Q: What are the two sequences?

A: The target is a bacterial SWIM zinc finger family protein, possibly a single domain of it: MPAFTPEQIASLAPDAASLKAANGLTNPGKWPLLHASEQALWGHCQGSGKTPYQTAVELHEPAFKCTCPSRKFPCKHGLALLLLHAQRSELFTPAEAPD

The starting binder is a nanobody: QVQLVESGGGLVQAGGSLRLSCAASGATSSLLAMTWFRQAPGKEREFVAAVYWKDGSTTYLPSVKGRFTISRDNAKNTVYLQMSSLKPEDTAVYYCGGWAEVPSWDGGYALYWGQGTQVTVSS

Q: Where is the site?

A: It spans the target's helix around S11, the loop with P14 and D15, the stretch from E58 to K65, and the loop from R71 to C75. Numbering runs sequentially along each chain, without an antibody scheme. All structures and binding changes here are a computational model's predictions, not observations.

Q: The first mutant swaps the nanobody's W to F at position 105 and A to L at 110, both in CDR3. What happens?

A: It is predicted to diminish binding. F105 keeps most of tryptophan's contacts but loses the target's V57, while L110 touches the target's E61 and A63 as alanine does. The smaller ring may cover the strands less well.

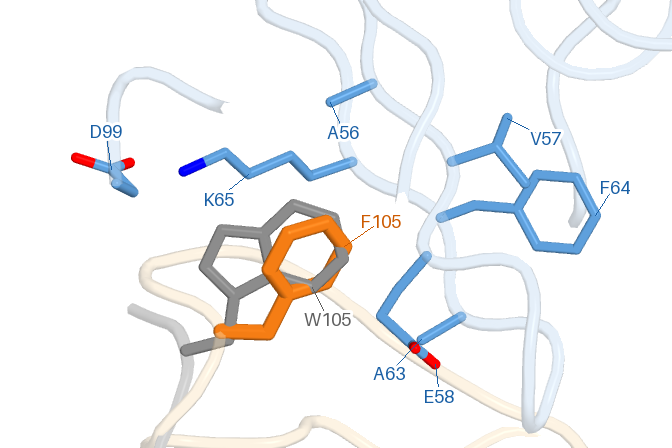
W to F at 105 near target E58, A63 and K65, with old side chains gray, new ones orange and target residues blue. Each close-up shows one of several predicted models, with close polar atoms joined by dashes; only those that persist from model to model count as bonds in the text.

Q: What about T to L at 59, W to L at 99, G to L at 107 and L to W at 111?

A: Predicted binding diminishes, and the nanobody docks differently. W99 lies against the target's F64, F73 and P74, whereas L99 meets its E7, A10 and S11. The other new residues also settle near the target's N-terminus. Losing the large ring may release the original pose.

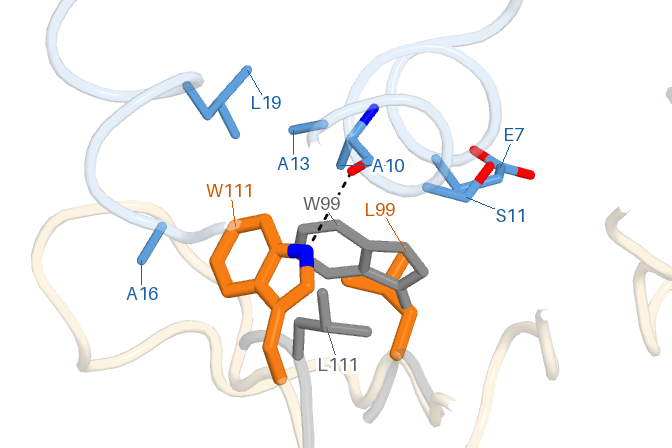
W to L at 99 and L to W at 111 near target A10, S11 and A16, with the old binder laid onto the new pose.

Q: And S to N at 57, D to V at 106, G to S at 107 and G to N at 108?

A: This is predicted to diminish binding sharply, leaving no reliable pose. D106 bonds through its backbone to the target's K65, and both glycines only graze the target. Their flexibility may help shape CDR3.

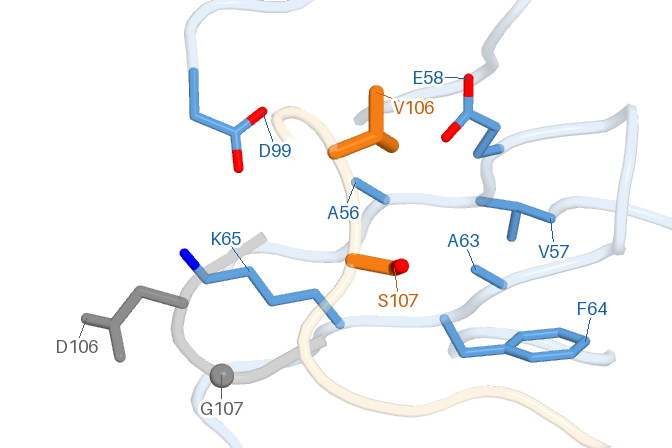
G to S at 107 and D to V at 106 near target F64 and K65, laid onto the earlier pose.

Q: W to F at 99 with Y to V at 109?

A: Binding is predicted to diminish greatly, with no dependable placement. Both original rings rest on the target's F64, F73 and P74, so shrinking them together probably hollows out a hydrophobic core.

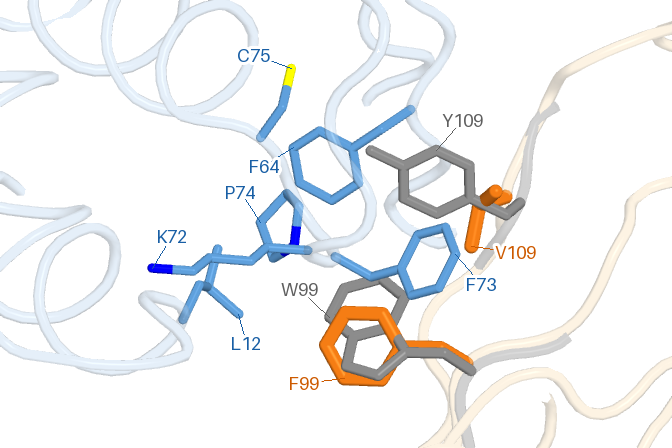
Y to V at 109 and W to F at 99 beside target F64, F73 and P74.

Q: Y to I at 52, G to N at 107, A to N at 110 and L to G at 111?

A: The mutant is predicted to diminish binding severely, and its pose is uncertain. In the current lead, Y52 touches the target's F73, and A110 its E61 and A63. The other two barely reach the target, so altered loop shape could contribute.

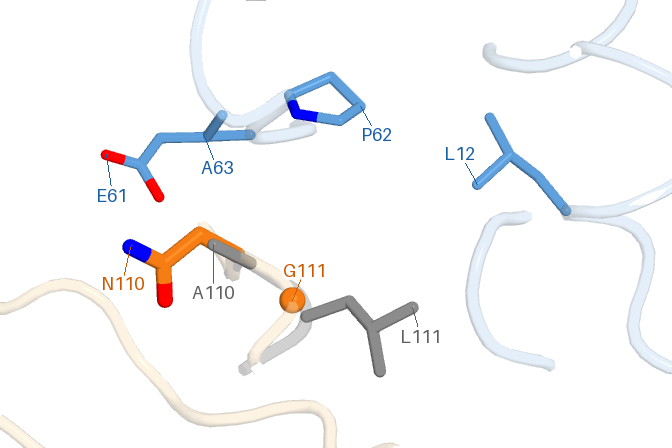
A to N at 110 and L to G at 111 near target E61, P62 and A63.

Q: D to P at 106 with A to R at 110?

A: The pair is predicted to boost binding and becomes the current lead. R110 keeps alanine's contacts and adds a salt bridge to the target's E61. P106 retains the backbone hydrogen bond to the target's K65 and may stiffen the loop. Either swap could be responsible.

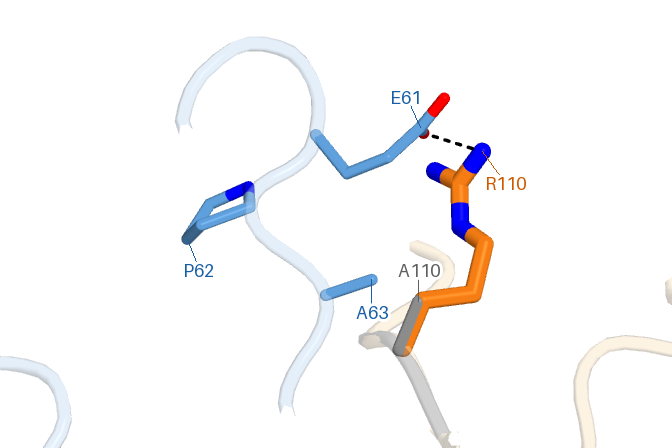
A to R at 110 beside target E61 and A63.

Q: Y to M at 109 with R to L at 110?

A: Predicted binding diminishes steeply, and no convincing pose remains. Leucine cannot form the salt bridge to the target's E61, and methionine lacks the ring and hydroxyl with which Y109 packs and bonds to the backbone of the target's C75.

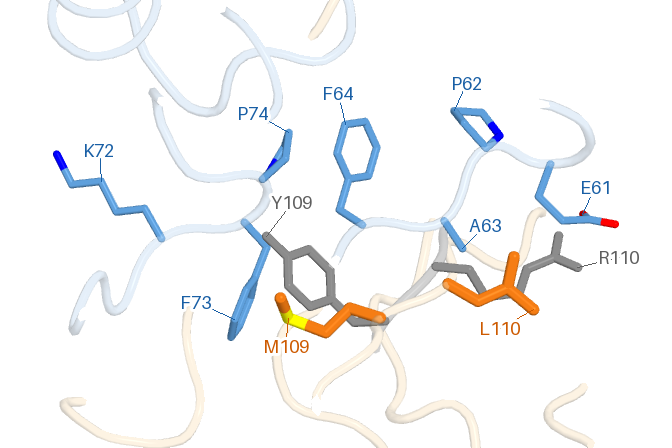
Y to M at 109 and R to L at 110 near target E61, F64 and F73.

Q: G to R at 107, G to N at 108, Y to F at 109 and R to Y at 110?

A: These are predicted to diminish binding heavily, without a trustworthy pose. Position 109 keeps a ring, but its hydroxyl, the charge at 110 and both glycines go at once, so the cause stays open.

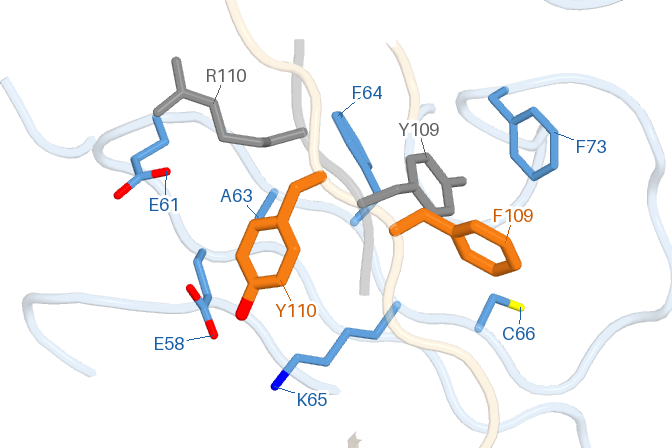
Y to F at 109 and R to Y at 110 near target E61, F64 and F73.

Q: L to W at 32, S to E at 57, T to L at 59 and P back to D at 106?

A: The prediction is diminished binding. In the current lead, T59 hydrogen-bonds to the backbone of the target's P14, which leucine's side chain cannot do. W32 still touches the target's F73, D106 keeps the backbone bond, and E57 finds no steady partner.

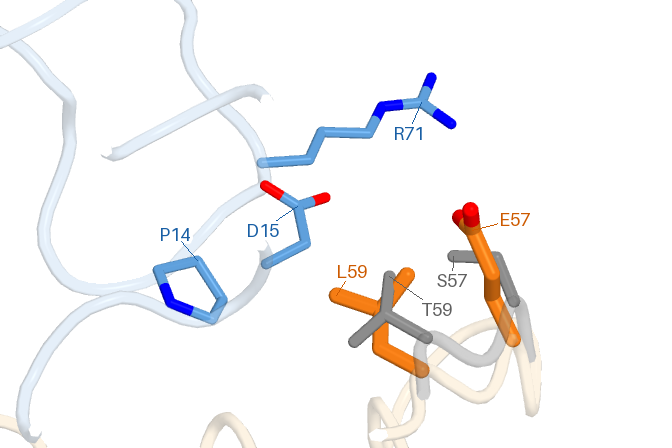
T to L at 59 and S to E at 57 with target P14, D15 and R71.

Q: Y to N at 52 with V to I at 102?

A: Together they are predicted to boost binding, and both join the current lead. In CDR2, N52 trades packing on the target's F73 for a hydrogen bond to the backbone of its R71, which may suit this loop better. I102, like valine, only brushes the target's A63.

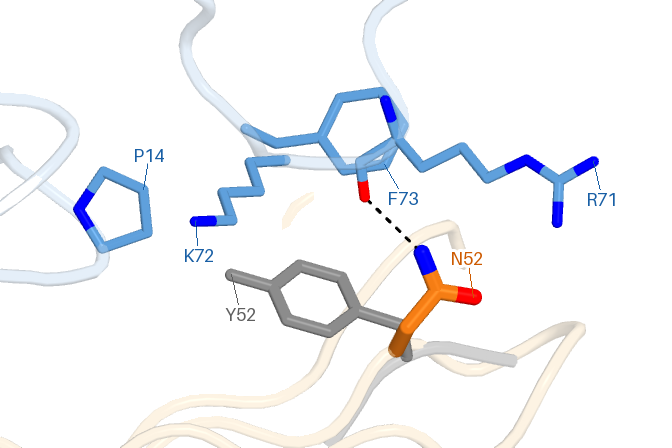
Y to N at 52 beside target R71 and F73.

Q: W to Y at 99 with L to V at 111?

A: Binding is predicted to diminish markedly, and the pose shifts. Y99 holds the target's F73 but loses its F64 and P74, while V111 makes only glancing contact. The nanobody's T59 also loses its hydrogen bond. Tyrosine may be too small to span the patch.

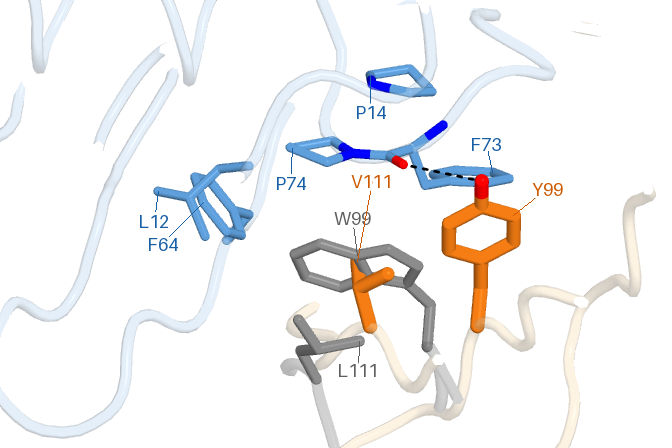
W to Y at 99 and L to V at 111 near target F64, F73 and P74.

Q: D to M at 55 with E to P at 101?

A: Predicted binding is about unchanged, so the current lead stays. M55 replaces a salt bridge to the target's R71 with packing against it, perhaps an even trade. Position 101 has no steady contact either way.

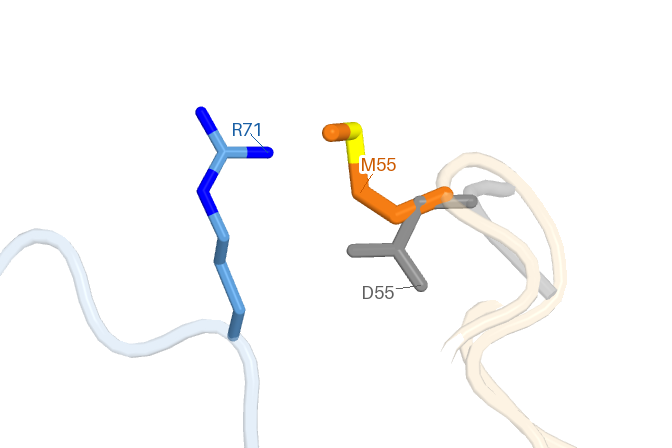
D to M at 55 beside target R71.

Q: Those two swaps again, plus T to S at 59 and G to A at 108?

A: This mutant is predicted to boost binding, and all four carry forward. The comparison points to S59, A108 or both, though their contacts don't explain it: S59 keeps the bond to the target's P14, and A108 hardly touches the target. Elsewhere, the nanobody's F47 gains the target's S11, while W105 loses the target's F64.

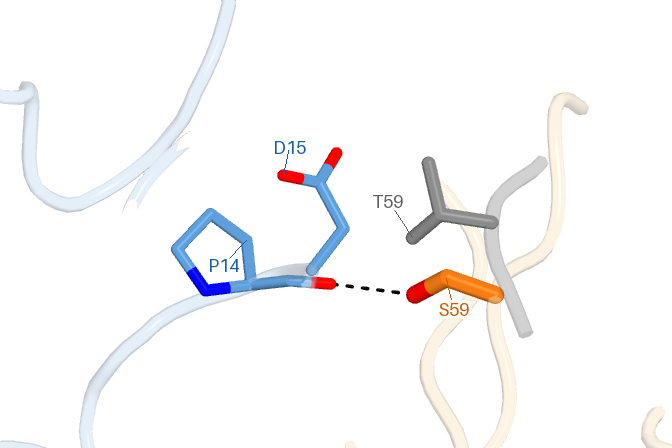
T to S at 59 beside target P14 and D15.

Q: L to F at 32, S to K at 59, Y to Q at 109 and L to P at 111?

A: They are predicted to diminish binding drastically, with no credible pose. Glutamine removes the ring lying on the target's F64, F73 and P74, lysine replaces the hydroxyl bonded to its P14, and proline may distort CDR3.

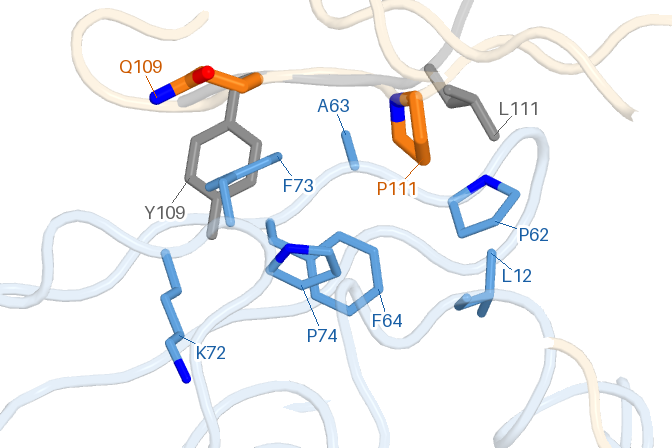
Y to Q at 109 and L to P at 111 near target L12, F64 and F73.

Q: N to P at 52 with W to Y at 99?

A: Predicted binding diminishes a great deal. P52 loses the hydrogen bond to the target's R71. Y99 keeps the target's F73 and P74 but misses L12 and F64, which tryptophan reaches in the current lead.

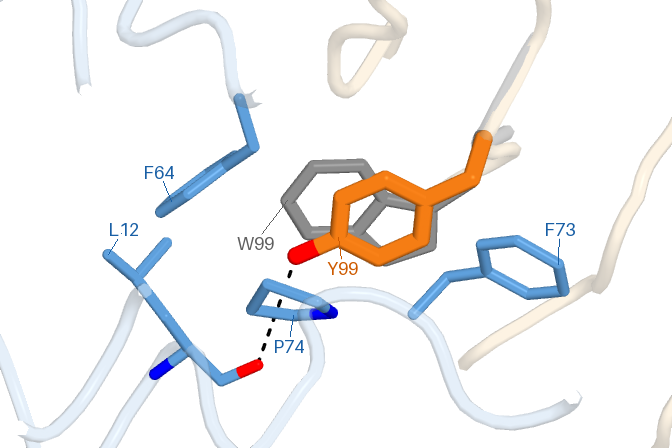
W to Y at 99 among target L12, F64, F73 and P74.

Q: N back to Y at 52 with G to Q at 107?

A: This is predicted to diminish binding substantially. Y52 gives up the bond to the target's R71 to lie on its P14 and K72, and Q107 presses on its K65. The nanobody's F47, W99 and W105 all lose contacts, suggesting the added bulk unseats it.

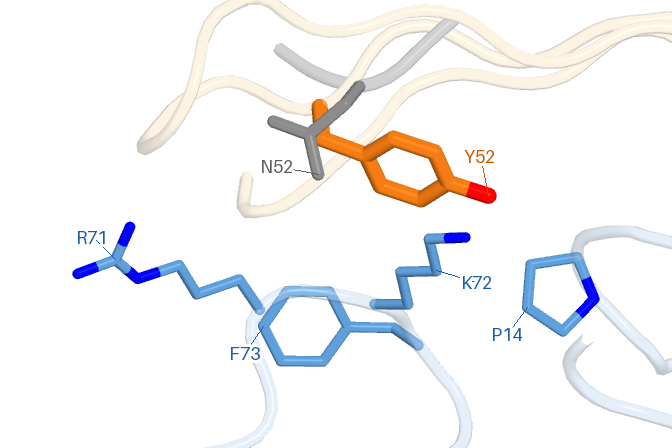
N to Y at 52 near target P14, R71 and K72.

Q: L to Y at 32 with S back to T at 59?

A: Binding is predicted to diminish. Y32 still meets the target's F73, and T59 its P14 and D15, so the contacts offer no explanation.

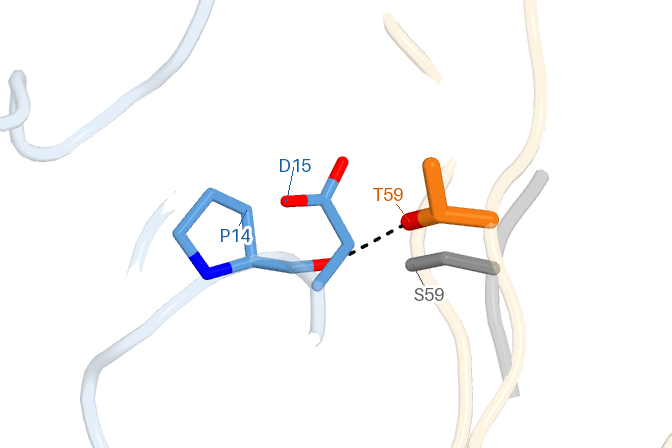
S to T at 59 beside target P14 and D15.

Q: Which design comes out best?

A: The one carrying N52, M55, S59, P101, I102, P106, A108 and R110. It is predicted to boost binding greatly over the start, with a confidently modelled interface: QVQLVESGGGLVQAGGSLRLSCAASGATSSLLAMTWFRQAPGKEREFVAAVNWKMGSTSYLPSVKGRFTISRDNAKNTVYLQMSSLKPEDTAVYYCGGWAPIPSWPGAYRLYWGQGTQVTVSS

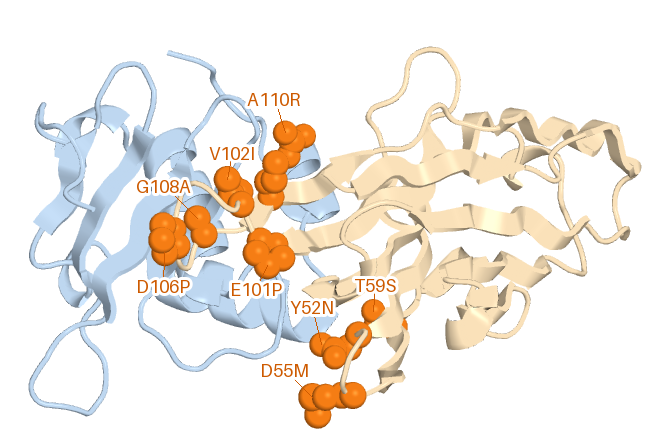
The final complex, target pale blue and binder pale orange, with side chains that differ from the start as orange spheres.

Q: What does this target want from a binder?

A: The predictions favor large aromatics in CDR3: W99 and Y109 on the target's F64, F73 and P74, and W105 across its E58, A63 and K65. They favor arginine at 110 facing the target's acidic E61, with proline at 106 keeping the backbone bond to its K65. In CDR2, small polar N52 and S59 bond to the target's backbone, while 55 tolerates aspartate or methionine. The nanobody's L32 and F47 supply flanking packing.

Mutants that shrink the CDR3 aromatics, replace G107 or L111, or put a ring at 32 all fare worse in the predictions. Those swaps always come with others, so they are best avoided, though none is individually shown to be at fault.